# Fitting a nanobody to a bacterial DUF2188 protein

A tyrosine sits in a loop near the start of our target, a bacterial DUF2188 domain-containing protein, just before the chain enters a strand. It offers a binder an aromatic ring to lean on and polar groups for hydrogen bonds.

Target sequence: MKPEDYSVRKMELAGWPVSLETYRLGDVYHCTISSVDPGARFARADGATQEEAERRALEKATRYLAQTRRFAAP

Starting nanobody: QWQLVESGGGLVQAGGSLRLSCTASGFPISIDGMGWYRQTAGNEREWVAFITFTGNTFYADSVKGRFTISRDNAKNTVYLQMNSLKPEDTAVYYCATGNGVNGGEASWGQGTPVTVSS

Backbone model:
């Protein structure tokens, strides 16, 4: 199945630089929040729209980063 | 002034193997997904394989199980390992970045021709 609407963009989340990767497989959007170099995934989610998948992944990543402060703090 | 340069194509008998390379200059491939595409005369460019920013891989049904996409960020290069080649795999092969292809004006290189003889 071809990944469509593929995009990678950078942002800051809870003081962390992160990469936001999105793409669609059929009718389902997938979003992964990771470190800017792809070595650590902070969260993953899907949704019926790109906005929903992103929102869900960002909520999870924010919670993850808040809980793992001793591993993540610069 | 960034470029993508495909190489590794050639003439091979059916059932044979080739490994294609796509080397980027002017930007790191580590920041994007990468794809392989192919084109025969008179036809639109056809998607073959894609590797995401985080390493997930996807294949067209016609090549699944025979082709493998991979990347080496240290060499700024993406590969296409082509096994069990068939005459219908004959085409010019191109690579492109994920964001570039979605922008509608991909920076296509010259491609690397592959001919599979029976």
């Amino acid at each position: 199945m071809k990944p469509e609407d593929y995009s990678v963009r950078k942002m800051e989340l809870a003081g962390w630089p992160v990469s936001l990767e999105t793409y669609r497989l059929g009718d389902v959007y997938h979003c992964t929040i990771s470190s800017v170099d792809p070595g650590a995934r902070f969260a993953r989610a899907d949704g019926a729209t790109q906005e929903e998948a992103e929102r869900r992944a960002l909520e999870k990543a924010t919670r993850y980063l808040a809980q793992t402060r001793r591993f993540a703090a610069p | 002034q960034w470029q993508l340069v495909e190489s590794g194509g050639g003439l091979v008998q059916a059932g044979g193997s080739l490994r294609l390379s796509c080397t980027a200059s002017g930007f790191p491939i580590s920041i994007d997904g990468m794809g392989w595409y192919r084109q025969t005369a008179g036809n639109e460019r056809e998607w073959v394989a894609f590797i995401t920013f985080t390493g997930n891989t996807f294949y067209a049904d016609s090549v699944k199980g025979r082709f493998t996409i991979s990347r080496d960020n240290a060499k700024n290069t993406v590969y296409l390992q082509m096994n069990s080649l068939k005459p219908e795999d004959t085409a010019v092969y191109y690579c492109a970045t994920g964001n570039g292809v979605n922008g509608g004006e991909a920076s296509w290189g010259q491609g690397t021709p592959v001919t599979v003889s029976s």

Every structure and binding effect here is computed, and nothing is measured. Each step makes substitutions in the template, the best design so far. Substituted positions always belong to the nanobody, and the residues they touch to the target, including that tyrosine, Y6. Numbering runs sequentially along each chain.

## Step 1: Positions 29, 99 and 102

The substitutions are I to F at position 29, N to S at 99 and N to D at 102. I29, in CDR1, has no steady partner. In CDR3, N99 hydrogen-bonds to the V8 backbone, while N102 bonds to the Y6 backbone and touches D5 and Y6.

Predicted affinity falls sharply. The variant cannot be placed confidently on the target, so contacts cannot identify the cause.

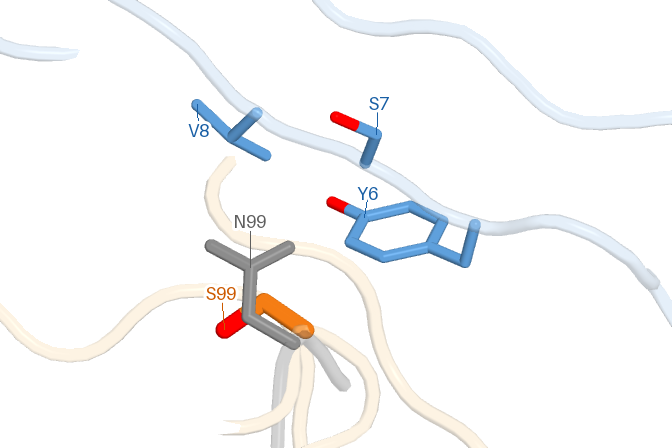
N (gray) to S (orange) at position 99, overlaid on the template's pose, with target Y6, S7 and V8 in blue. Dashes in these pictures mark polar contacts in a single prediction; a bond that most other predictions lack is treated as absent in the text.

## Step 2: Position 53

CDR2 changes from F to S at position 53. F53 lies against V8, S19, E21 and P38 and makes backbone hydrogen bonds to Y6 and E21.

The variant ranks better and becomes the template. S53 keeps those bonds and adds a side-chain bond to E21. Nanobody D32 gains contact with V8, while framework W47 leaves M1. The rigid ring may have fitted awkwardly, whereas a hydroxyl suits the nearby carboxylate.

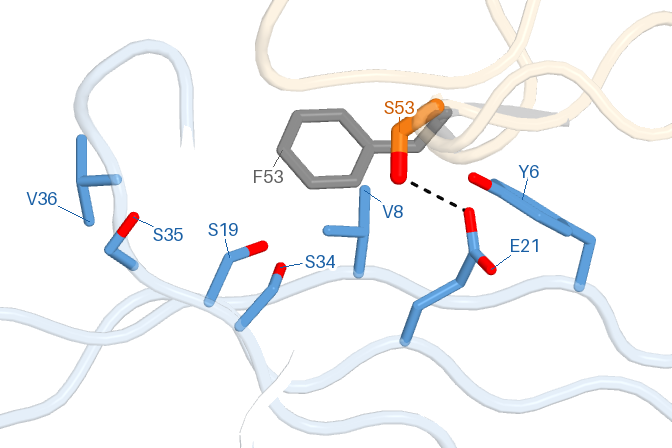
F to S at position 53, with target Y6, V8, S19 and E21.

## Step 3: Position 99

N to M at position 99 replaces the amide that bonds to the V8 backbone.

This is predicted to impair binding severely, and no reliable pose emerges. Methionine's side chain cannot donate that hydrogen bond, and this template may have too little support elsewhere to compensate.

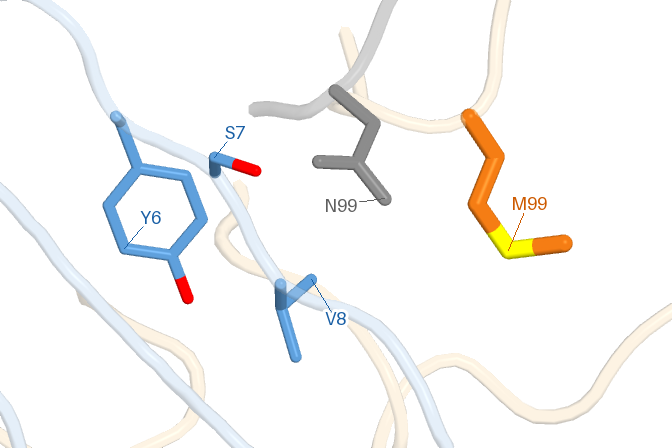
N to M at position 99, overlaid on the template's pose beside target Y6, S7 and V8.

## Step 4: Positions 52, 58 and 99

This step combines T to S at position 52, F to E at 58 and N to Q at 99. In CDR2, T52 touches Y6 and Y23, and F58 covers P3, Y23 and L25. N99 holds the V8 backbone.

Predicted affinity decreases. S52 retains only Y23. E58 keeps L25 and bonds to the M1 backbone, while Q99 rests on Y6 and V8 without the old bond. Nanobody S53 and T54 also lose hydrogen bonds, so the cost is plausibly shared between packing and polar contacts.

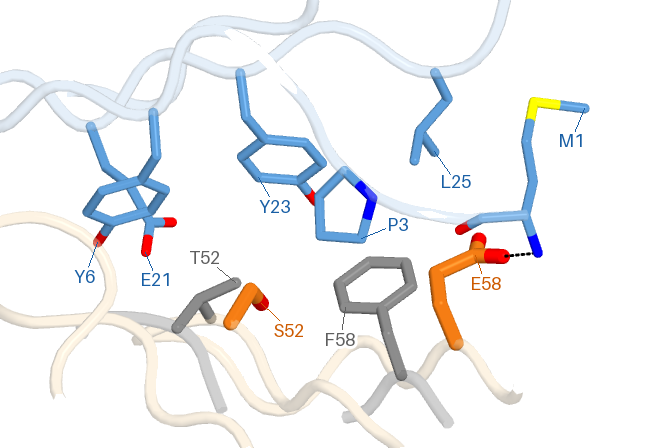
F to E at position 58 and T to S at 52, with target M1, P3, Y6, Y23 and L25.

## Step 5: Positions 50 and 53

Next come F to R at position 50 and S to R at 53, both in CDR2. F50 sits against P3 and Y6, and S53 hydrogen-bonds to Y6 and E21.

The pair ranks far worse and yields no dependable pose. Long, charged side chains may be hard to bury here, even near the target's acidic E21.

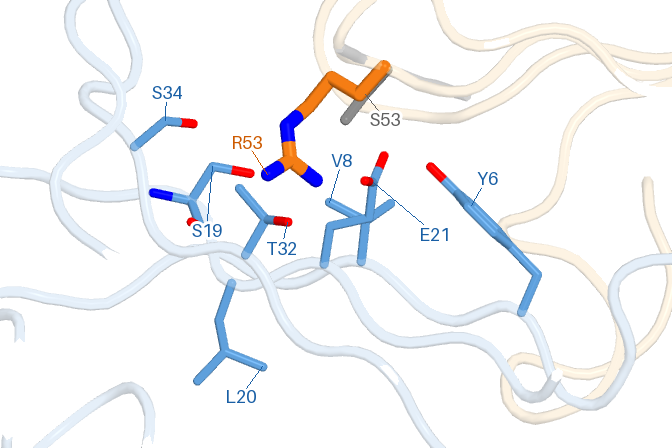
S to R at position 53, overlaid on the template's pose near target Y6, V8, S19 and E21.

## Step 6: Positions 56 and 99

N to D at position 56 accompanies N to M at 99. N56, in CDR2, only grazes Y23, while N99 bonds to the V8 backbone.

Predicted affinity rises, and both substitutions carry forward. D56 forms salt bridges with R41 and R44, M99 settles against S7 and V8, and nanobody S53 gains a bond to Y6. Only D56 separates this variant from step 3, suggesting that charge pairing secures an arrangement in which methionine can pack. Whether M99 itself helps is untested.

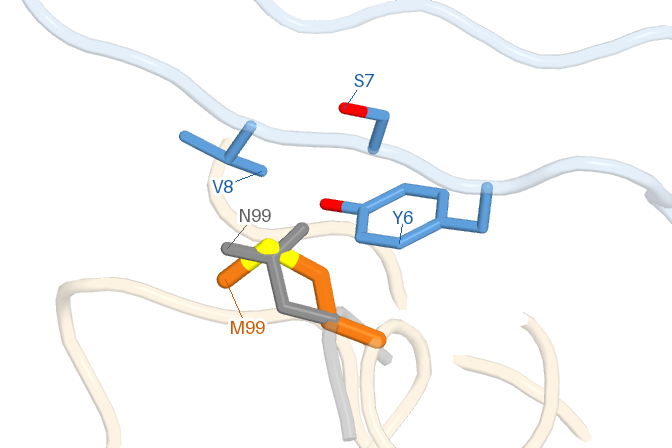
N to M at position 99, with target Y6, S7 and V8.

## Step 7: Position 102

The substitution is N to M at position 102, where asparagine touches D5 and Y6 and bonds to the Y6 backbone.

The variant underperforms in silico. M102 spreads across E4, D5 and Y6 but lacks the hydrogen bond, and nanobody S53 loses its side-chain bond to Y6. A greasy side chain probably suits this acidic stretch poorly.

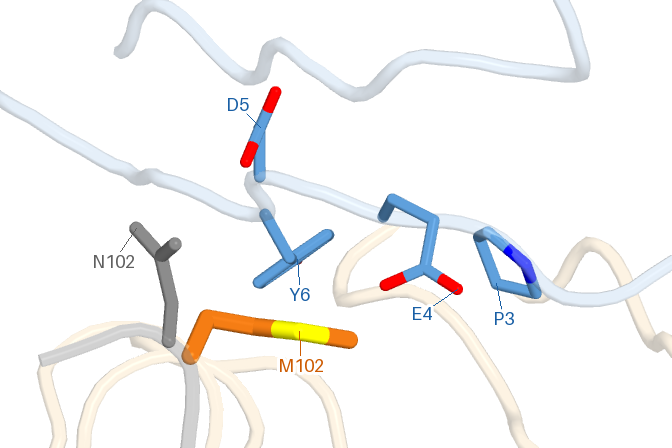
N to M at position 102, with target P3, E4, D5 and Y6.

## Step 8: Position 58

F to Y at position 58 adds a hydroxyl to the ring covering P3, Y23 and L25.

Predicted affinity falls. Y58 keeps those partners and even adds a hydrogen bond to Y23, so the contacts do not explain the result. Stripping water from the hydroxyl might cost more than the bond repays.

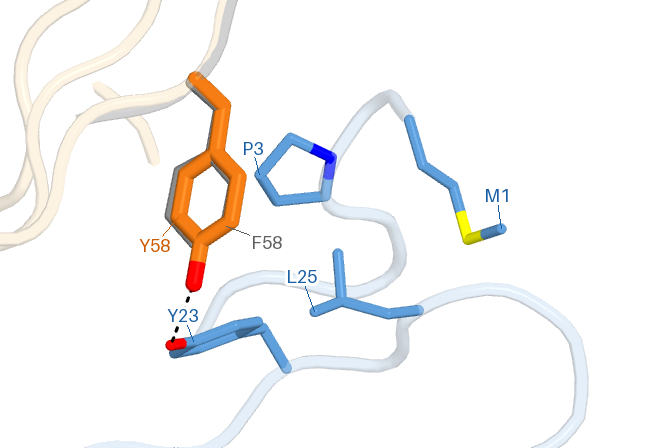
F to Y at position 58, with target P3, Y23 and L25.

## Step 9: Positions 31, 32 and 53

Here the substitutions are I to S at position 31, D to N at 32 and S to M at 53. In CDR1, I31 brushes V8 and K10, and D32 brushes Y6 and V8. S53 bonds to Y6 and E21.

The combination is predicted to improve binding and becomes the template. M53 packs against V8, S19, E21 and P38, keeping a backbone bond to E21. S31 and N32 remain peripheral, while positions 53 and 102 lose their bonds to Y6. Flexible methionine may fill this patch more comfortably than phenylalanine did, though its contribution is not isolated.

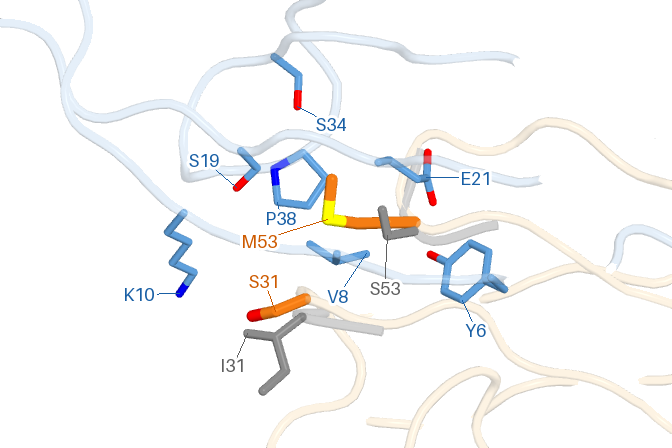
S to M at position 53 and I to S at 31, with target V8, K10, S19, E21 and P38.

## Step 10: Positions 31, 52 and 55

S to T at position 31 joins T to I at 52 and G to I at 55. S31 skims V8 and K10, T52 rests on E21 and Y23, and G55, in CDR2, just reaches R41.

This design ranks worse. T31 and I52 keep the same partners, while I55 has no lasting contact. Nanobody T54 loses bonds to E21 and R41, and M53 leaves P38, suggesting that the added bulk distorts CDR2.

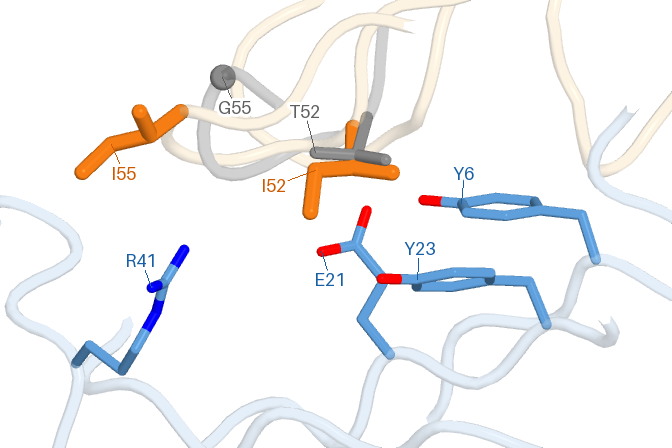
T to I at position 52 and G to I at 55, with target E21, Y23 and R41.

## Step 11: Position 33

G to V at position 33 gives a side chain to a CDR1 residue whose backbone bonds to Y6.

Predicted affinity decreases steeply. V33 touches Y6 but loses the bond. Nanobody F50 exchanges Y6 for K2, and M99 leaves S7 and V8. Valine likely intrudes on the space the target's tyrosine needs.

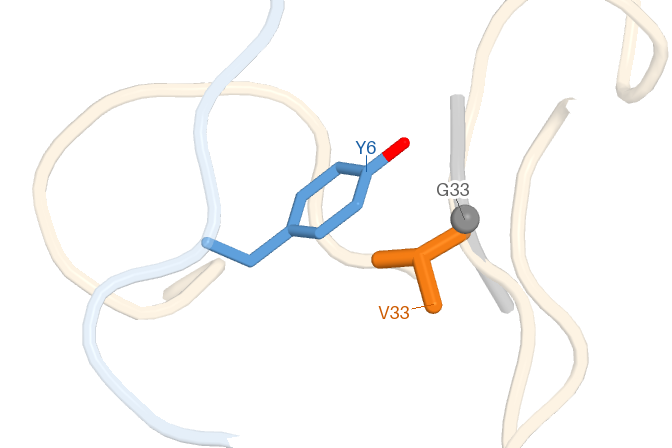
G to V at position 33, beside target Y6.

## Step 12: Positions 53, 59 and 98

This variant carries M to K at position 53, Y to I at 59 and G to W at 98. M53 covers V8, S19, E21 and P38. Y59 in CDR2 grazes M1, and G98 in CDR3 grazes Y6.

It underperforms badly in silico. K53 retains V8 and S19 and adds hydrogen bonds, including to S34 and the S35 and V36 backbone. I59 has no steady partner. W98 presses on Y6 while nanobody M99 loses S7 and V8. Crowding at 98 or a buried charge at 53 could be responsible.

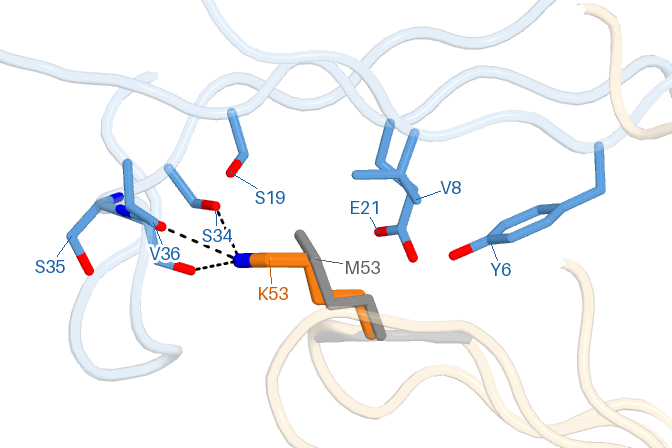
M to K at position 53, with target V8, S19, S34, S35 and V36.

## Step 13: Positions 30 and 58

S to G at position 30 is paired with F to V at 58. S30, in CDR1, lightly contacts P38, and F58 spans P3, Y23 and L25.

The pair is predicted to impair binding. G30 makes no lasting contact, and V58 reaches only L25. Nanobody T54 loses bonds to E21 and R41, and M99 leaves V8. Valine seems too short for the patch, though a looser CDR1 may contribute.

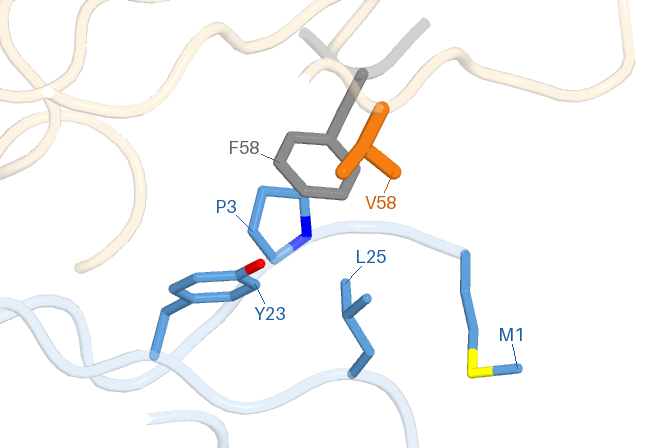
F to V at position 58, with target P3, Y23 and L25.

## Step 14: Positions 32, 54 and 99

The changes are N to E at position 32, T to S at 54 and M to A at 99. N32 skims Y6, T54 hydrogen-bonds to E21 and R41, and M99 lies on S7 and V8.

Predicted affinity decreases. E32 stays marginal, S54 still bonds to E21 but holds R41 only through backbone, and A99 has no stable contact. Trimming 54 and 99 may cost more than nanobody N102 recovers by bonding to Y6 again.

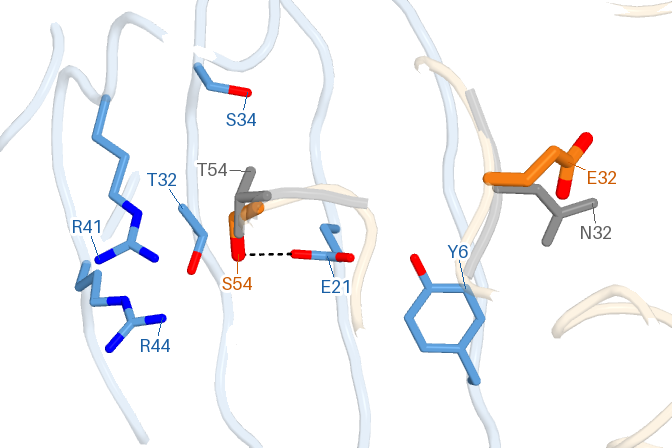
T to S at position 54 and N to E at 32, with target Y6, E21 and R41.

## Step 15: Position 98

G to T at position 98 replaces a glycine that scarcely meets Y6.

The variant ranks far worse. T98 now leans on Y6, and nanobody M99 loses S7 and V8, just as with tryptophan in step 12. A side chain here probably pushes CDR3 off the target strand or disfavors a bend that glycine allows.

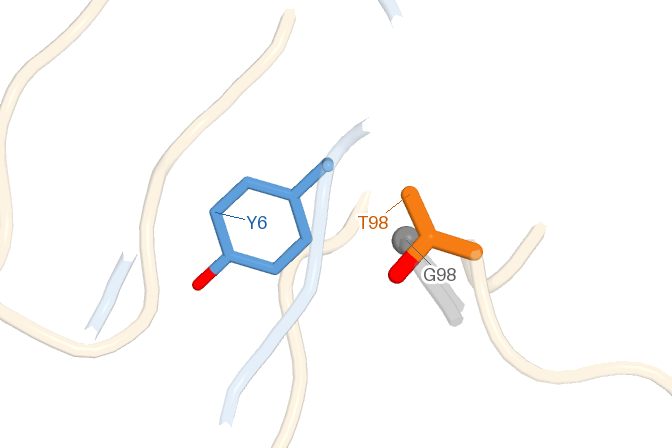
G to T at position 98, beside target Y6.

## Step 16: Positions 53 and 56

M to N at position 53 comes with D to Q at 56. M53 contacts V8, S19, E21 and P38, and D56 pairs with R41 and R44.

Predicted affinity falls. N53 makes backbone bonds to Y6 and E21 but packs against V8 alone, and Q56 trades the salt bridges for a hydrogen bond to Y23. Both reduced packing and lost charge pairing are plausible causes.

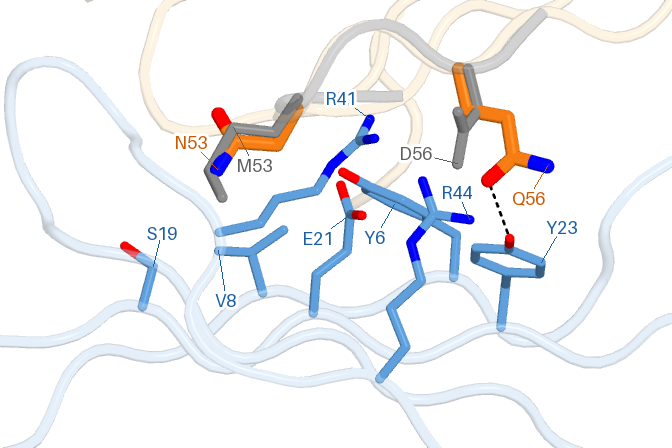
M to N at position 53 and D to Q at 56, with target V8, E21, Y23, R41 and R44.

## Step 17: Positions 33 and 50

The substitutions are G to A at position 33 and F to V at 50. G33 bonds to Y6 through its backbone, and F50 rests against P3 and Y6.

Together they are predicted to impair binding greatly. A33 keeps the bond and presses on Y6, while V50 retains only P3. Nanobody M99 moves from S7 and V8 to P3. The target's tyrosine may be both crowded by alanine and deprived of its aromatic neighbor.

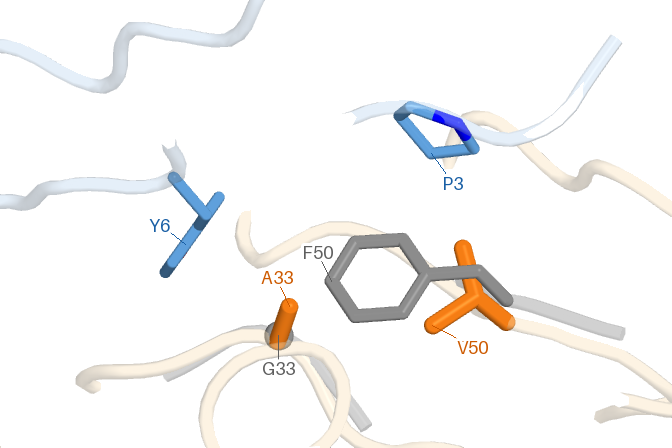
F to V at position 50 and G to A at 33, with target P3 and Y6.

## What this target wants from a binder

The best design comes from step 9 and ranks far better than the start, with a moderately confident predicted interface. It carries I to S at position 31, D to N at 32, F to M at 53, N to D at 56 and N to M at 99.

Final nanobody: QWQLVESGGGLVQAGGSLRLSCTASGFPISSNGMGWYRQTAGNEREWVAFITMTGDTFYADSVKGRFTISRDNAKNTVYLQMNSLKPEDTAVYYCATGMGVNGGEASWGQGTPVTVSS

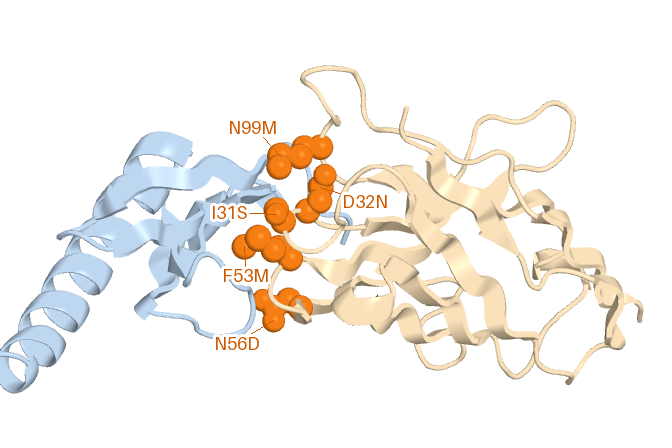
The final complex, with the target pale blue, the nanobody pale orange and side chains that differ from the start as orange spheres.

The predictions favor an interface built mainly on CDR2. Nanobody F50 and F58 supply nonpolar rings around target P3, Y6, Y23 and L25, with framework W47 covering the target's N-terminus. Position 52 holds a compact threonine, a flexible methionine at 53 fills the patch around V8 and P38, and threonine at 54 bonds to E21 and R41. An aspartate at 56 pairs with R41 and R44, and with it present, methionine at 99 can lie along S7 and V8.

They also favor glycine at 33 and 98, apparently to leave room for target Y6, and asparagine over methionine at 102. They argue against a hydroxyl on the ring at 58 and, less certainly because those substitutions came in combinations, against positive charge at 50 or 53 and smaller residues at 50 or 58. On this target, a new contact often fails to make up for displacing the ones around it.